# Fitting an antibody Fv to Q58428

This site on the protein Q58428 (UniProt) poses a mixed chemical problem: charged side chains and exposed backbone need polar partners, while nearby prolines and a leucine offer nonpolar surface. All structures and binding changes here are computed predictions, not observations.

Target: SGGKDINYIEVNYEIKKGSLFPPGFVDCNENISYNDEVVLIKDDTFLGIGRALMSGFEMKKAKHGALVNIRNVKS

Starting binder: VH: QITLKESGPTLVKPTQTLTLTCSFSGFSLTTSGMGVGWIRQPPGKALEWLALIDWDDDKYHTTSLKTRLTISKDTSKNQVVLTMTNMDPVDTATYYCAREYYDFWSGSDAFDIWGQGTTVTVSS VL: ELVLTQPPSVSAAPGQKVTISCSGSSSNIENNYVSWYQQLPGTAPKLLIYDNNKRPSGIPDRFSGSKSGTSATLGITGLQTGDEADYYCGTWDTYLRVYVFGGGTELTVL

Numbering runs sequentially along each chain. Binder residues carry VH or VL, and the baseline is the best design so far.

## VH T30S/M34V and VL D51E

Do these mutations make the binder less effective? No, it is predicted to be more effective, and this mutant becomes the baseline.

None of these CDR-H1 and CDR-L2 positions steadily touches the target, before or after. VH D54 gains a salt bridge to target K63, while VH F104 leaves target P23. Any benefit seems indirect, and no single mutation can be credited.

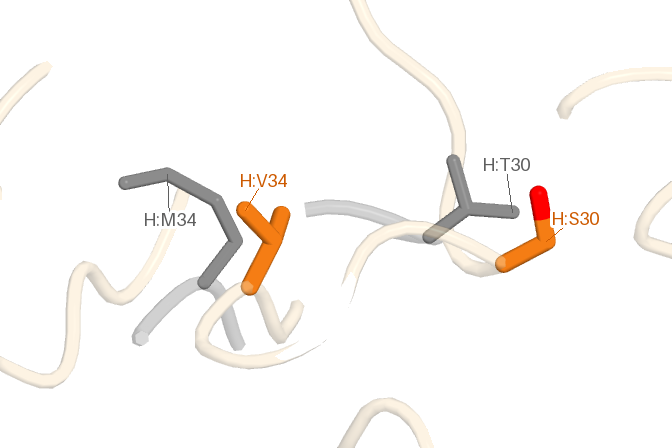
VH T30S/M34V, with old side chains gray and new ones orange; target residues, otherwise blue, are too distant to appear. Each close-up shows one of several predicted models, with close polar atoms joined by dashes; the description keeps to bonds found in a majority of the models.

## VL S27Y/T94S

Is it true that this pair leaves binding unaffected? Yes, predicted binding is essentially unchanged, and the baseline stays.

In CDR-L1, VL Y27 reaches target Y34 and L53, where serine had no steady contact. In CDR-L3, VL S94 keeps the hydrogen bond to the target A66 backbone but, lacking threonine's methyl, loses L53. These changes may offset each other.

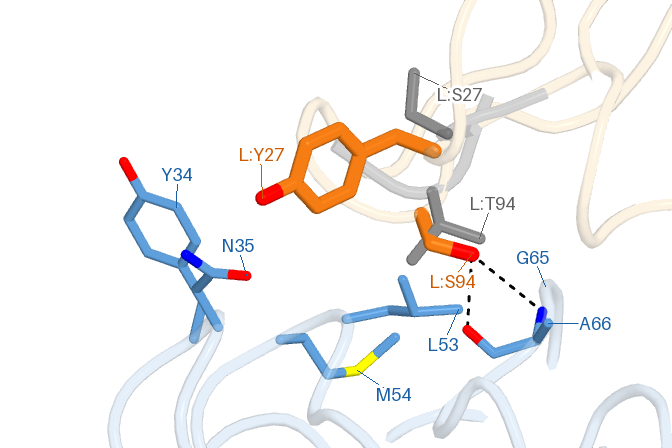
VL S27Y/T94S near target Y34, L53 and A66.

## VL R97Q

Quick check on VL R97Q: gain, loss, or wash? A predicted wash, so arginine stays.

This CDR-L3 arginine forms a salt bridge with target E58, whereas neutral glutamine only grazes target M54 and H64. The bridge apparently adds little, perhaps because water competes for both charges.

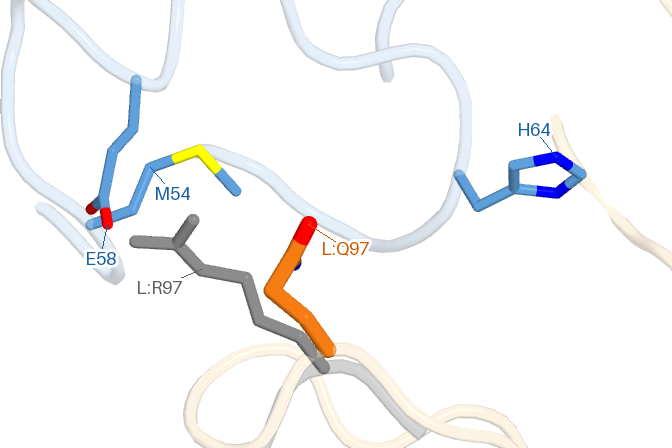
VL R97Q beside target M54, E58 and H64.

## VH S30T/V34M and VL V98A

Briefly, what do these three do to binding? They impair it in the model and are dropped.

Neither the CDR-H1 reversions nor the shortened CDR-L3 side chain involves a steady target contact. VH E100 loses its hydrogen bond to target H64, but the cause of the decline is uncertain.

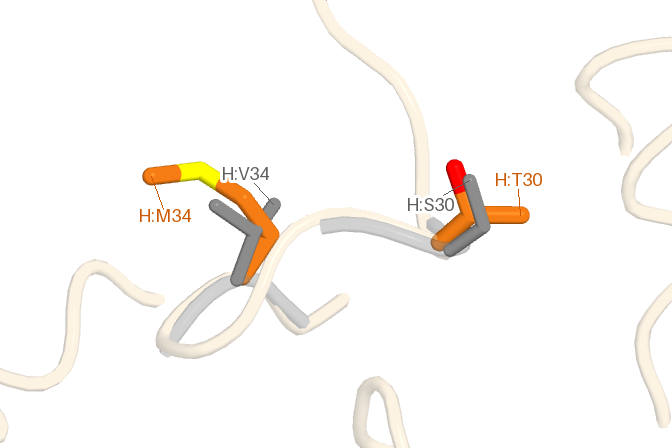
VH S30T/V34M, with no target residue close enough to draw.

## VH V34M and VL L96K

Would I regret ordering this mutant? Not really; computed binding is about the same, and the baseline stands.

Neither position holds the target, before or after. VL W92 gains a hydrogen bond to the target H64 backbone while VH E100 loses its bond to that residue, part of what may be an even exchange.

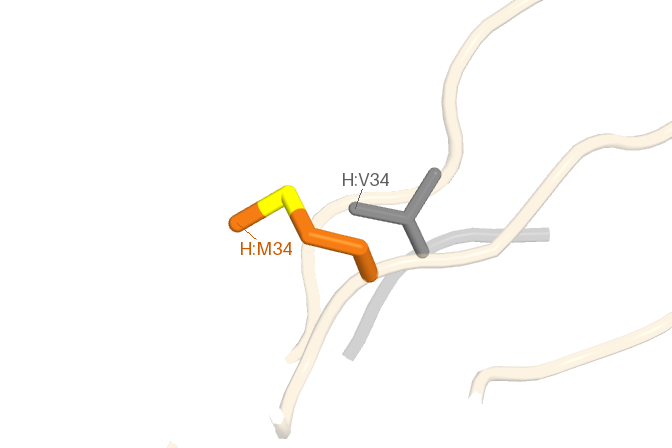
VH V34M, with no target residue in range.

## VL E51D/T94S/L96K

Does this trio weaken binding? No, predicted binding is far stronger, and all three mutations enter the baseline.

VL S94 retains the bond to the target A66 backbone and gives up L53; the other two positions remain without steady contacts. In CDR-H3, VH F104 settles against target P22 and P23, and VH W105 against P23. Aromatic faces suit proline rings, which may explain the gain. VL T94S and L96K each appeared in a neutral mutant, so the combination may matter.

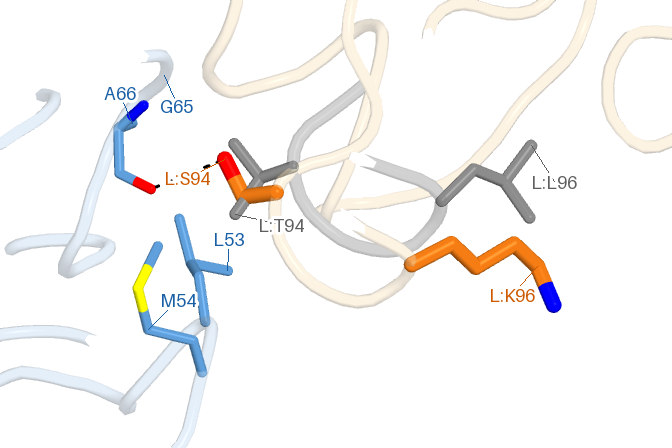
VL T94S/L96K with target L53, M54, G65 and A66.

## VH F104Y and VL V98A

Is binding indifferent to this pair? Essentially yes, the model says, so neither is kept.

Tyrosine covers target P22 and P23 as phenylalanine does, suggesting that the shared ring matters more than the hydroxyl. VL position 98 still has no steady target contact.

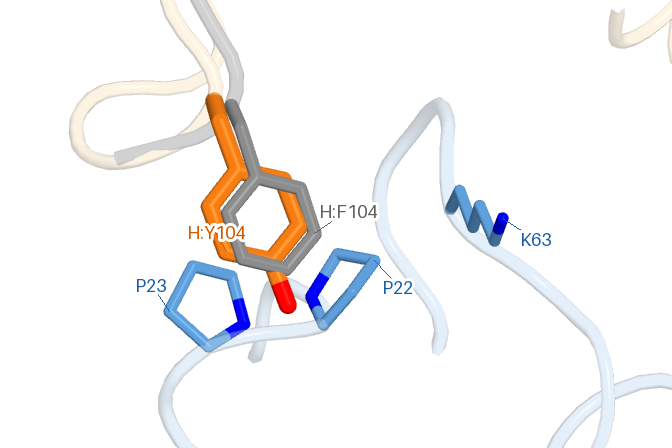
VH F104Y near target P22, P23 and K63.

## VL D51E/K96L/V98A

Gain, loss, or wash for this combination? A predicted loss, leaving the baseline in place.

Neither old nor new residues steadily contact the target. Elsewhere, packing is lost between VH Y102 and target K63, VH F104 and target P22, and VL N31 and target S19. The mutations may shift the loops, though none is isolated.

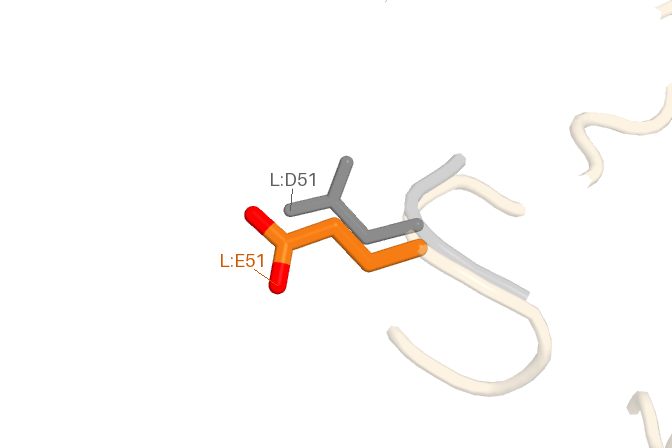
VL D51E, with no target residue near enough to show.

## VH W55Y/F104Y and VL K96R

In brief, how do these conservative swaps affect binding? They have no appreciable computed effect and are set aside.

VH Y104 preserves the contacts with target P22 and P23. VH position 55, in CDR-H2, and VL position 96 lack steady contacts either way, consistent with little change.

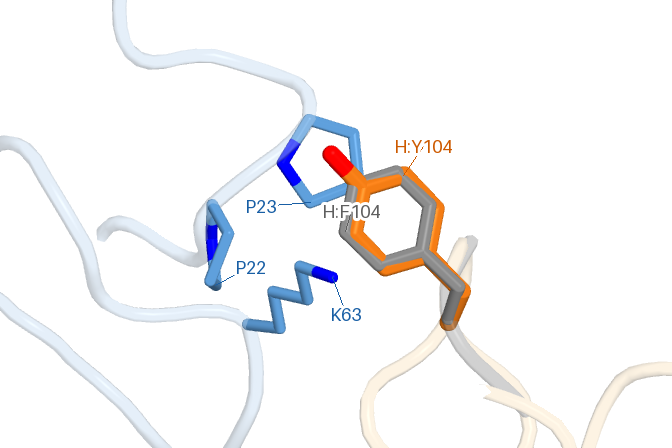
VH F104Y alongside target P22, P23 and K63.

## VH V34M/W55Y/F104Y

Is this an order I would regret? No, predicted binding improves slightly, making this the baseline.

Again VH Y104 rests on both target prolines, and the other two positions make no steady contact before or after. VH Y102 loses its hold on target K63, so the contacts do not explain the small gain.

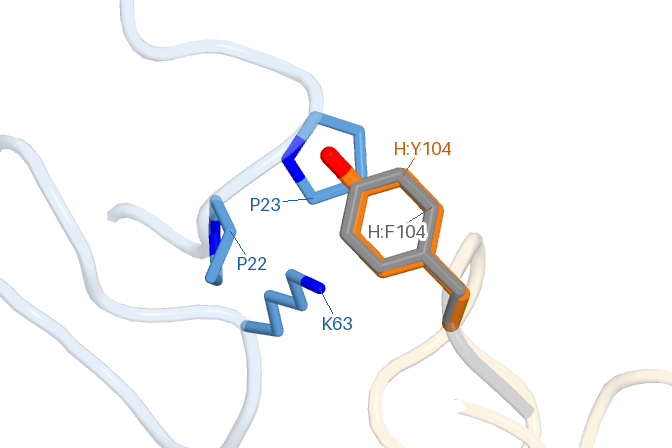
VH F104Y with target P22, P23 and K63.

## VL S27I/W92Q

Does this pair render the binder less effective? Yes, far less by prediction, and it is rejected.

In the baseline, VL W92 of CDR-L3 lies against target H64, while VL S27 only brushes target Y34 and L53. The mutant cannot be placed reliably, so its contacts are unknown. Losing the broad indole is the likelier cause, since VL position 27 tolerated tyrosine, but neither mutation is tested alone.

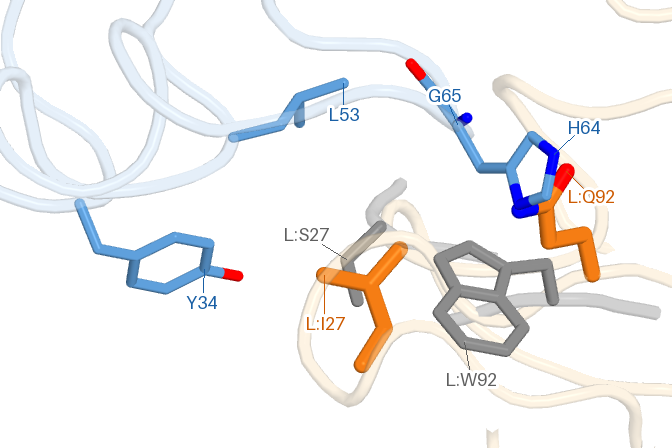
VL S27I/W92Q with target Y34, L53, H64 and G65.

## VH S30T/W105R and VL V98A

Is it true that these mutations leave binding untouched? No, binding is expected to drop, and the baseline holds.

VH W105 sits against target P23, which arginine scarcely reaches, and neighboring VH Y104 loses both prolines. A flexible, charged side chain probably replaces an aromatic face poorly here. The other two positions remain without steady contacts.

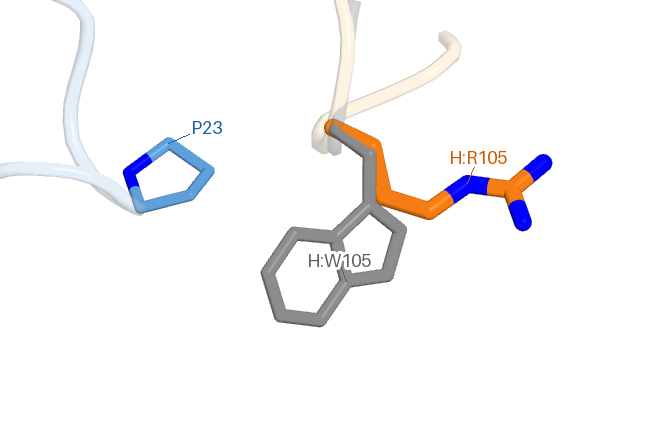
VH W105R beside target P23.

## VH D58Y and VL N31M

A quick check on this pair: gain, loss, or wash? A loss in the model, so both are discarded.

In CDR-H2, VH Y58 trades a salt bridge with target K63 for packing. In CDR-L1, VL M31 keeps asparagine's packing and backbone hydrogen bond and adds target G18, but loses the other hydrogen bond to target S19. Either lost polar contact could be responsible.

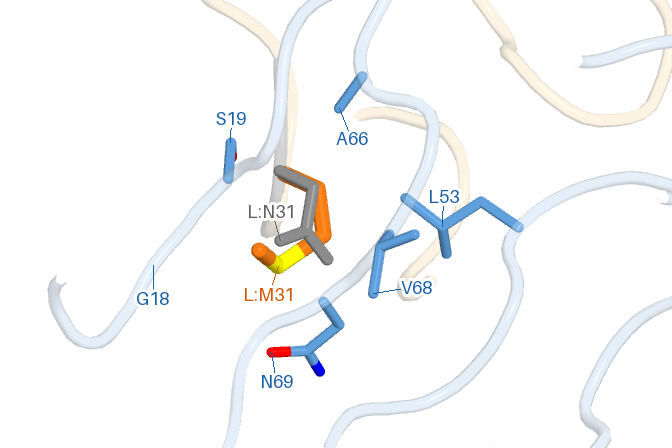
VL N31M among target G18, S19, L53 and N69.

## VH S30T and VL V98A

Briefly, what happens to binding with this pair? Essentially nothing, by prediction, so the baseline stays.

Neither position steadily touches the target in either form. The same pair fares worse on this baseline when VH W105R is added, which points to that mutation as the harmful one.

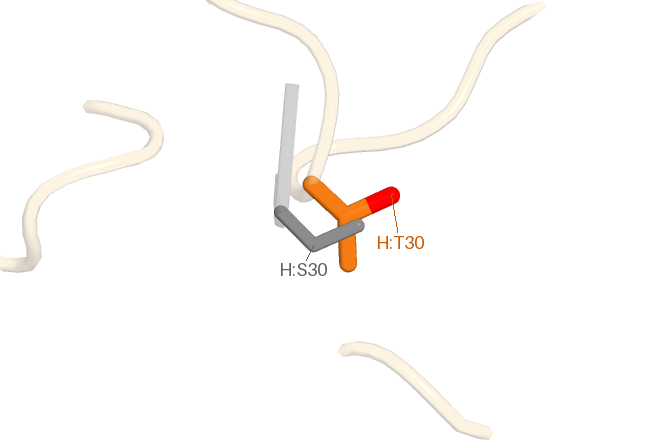
VH S30T, with no target residue close enough to appear.

## What the target asks of a binder

The best design carries VH T30S/W55Y/F104Y and VL T94S/L96K, and is predicted to bind far better than the start.

Final binder: VH: QITLKESGPTLVKPTQTLTLTCSFSGFSLSTSGMGVGWIRQPPGKALEWLALIDYDDDKYHTTSLKTRLTISKDTSKNQVVLTMTNMDPVDTATYYCAREYYDYWSGSDAFDIWGQGTTVTVSS VL: ELVLTQPPSVSAAPGQKVTISCSGSSSNIENNYVSWYQQLPGTAPKLLIYDNNKRPSGIPDRFSGSKSGTSATLGITGLQTGDEADYYCGTWDSYKRVYVFGGGTELTVL

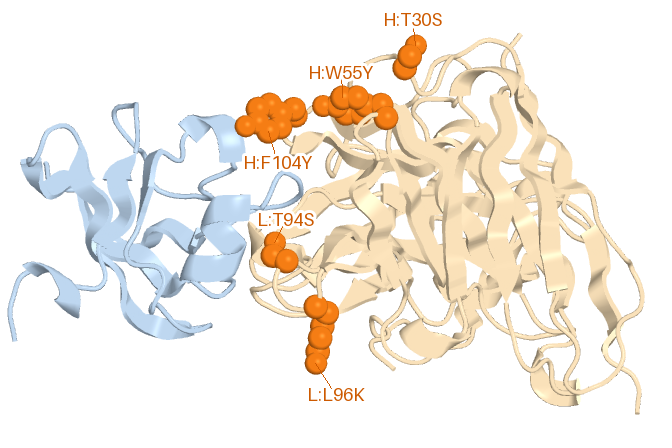
The final complex, target pale blue and binder pale orange, with side chains that differ from the start as orange spheres.

The predictions favor aromatic rings over target P22 and P23: phenylalanine or tyrosine at VH 104, and tryptophan at VH 105. Target H64 takes aromatic packing from VL W92 and VH Y102, plus hydrogen bonds from VH E100 and D109.

Around these contacts, the favored design pairs acidic VH D56 and D58 with target K63. Small polar side chains supply hydrogen bonds, VL N31 to target S19 and VL N32 and S94 to the target A66 backbone. The VL R97 salt bridge appears dispensable.

The predictions argue against arginine at VH 105 and, less separably, against glutamine at VL 92 or trading polar contacts for bulk at VH 58 and VL 31. Positions without direct contacts can also shift predicted binding, and are best judged in combination.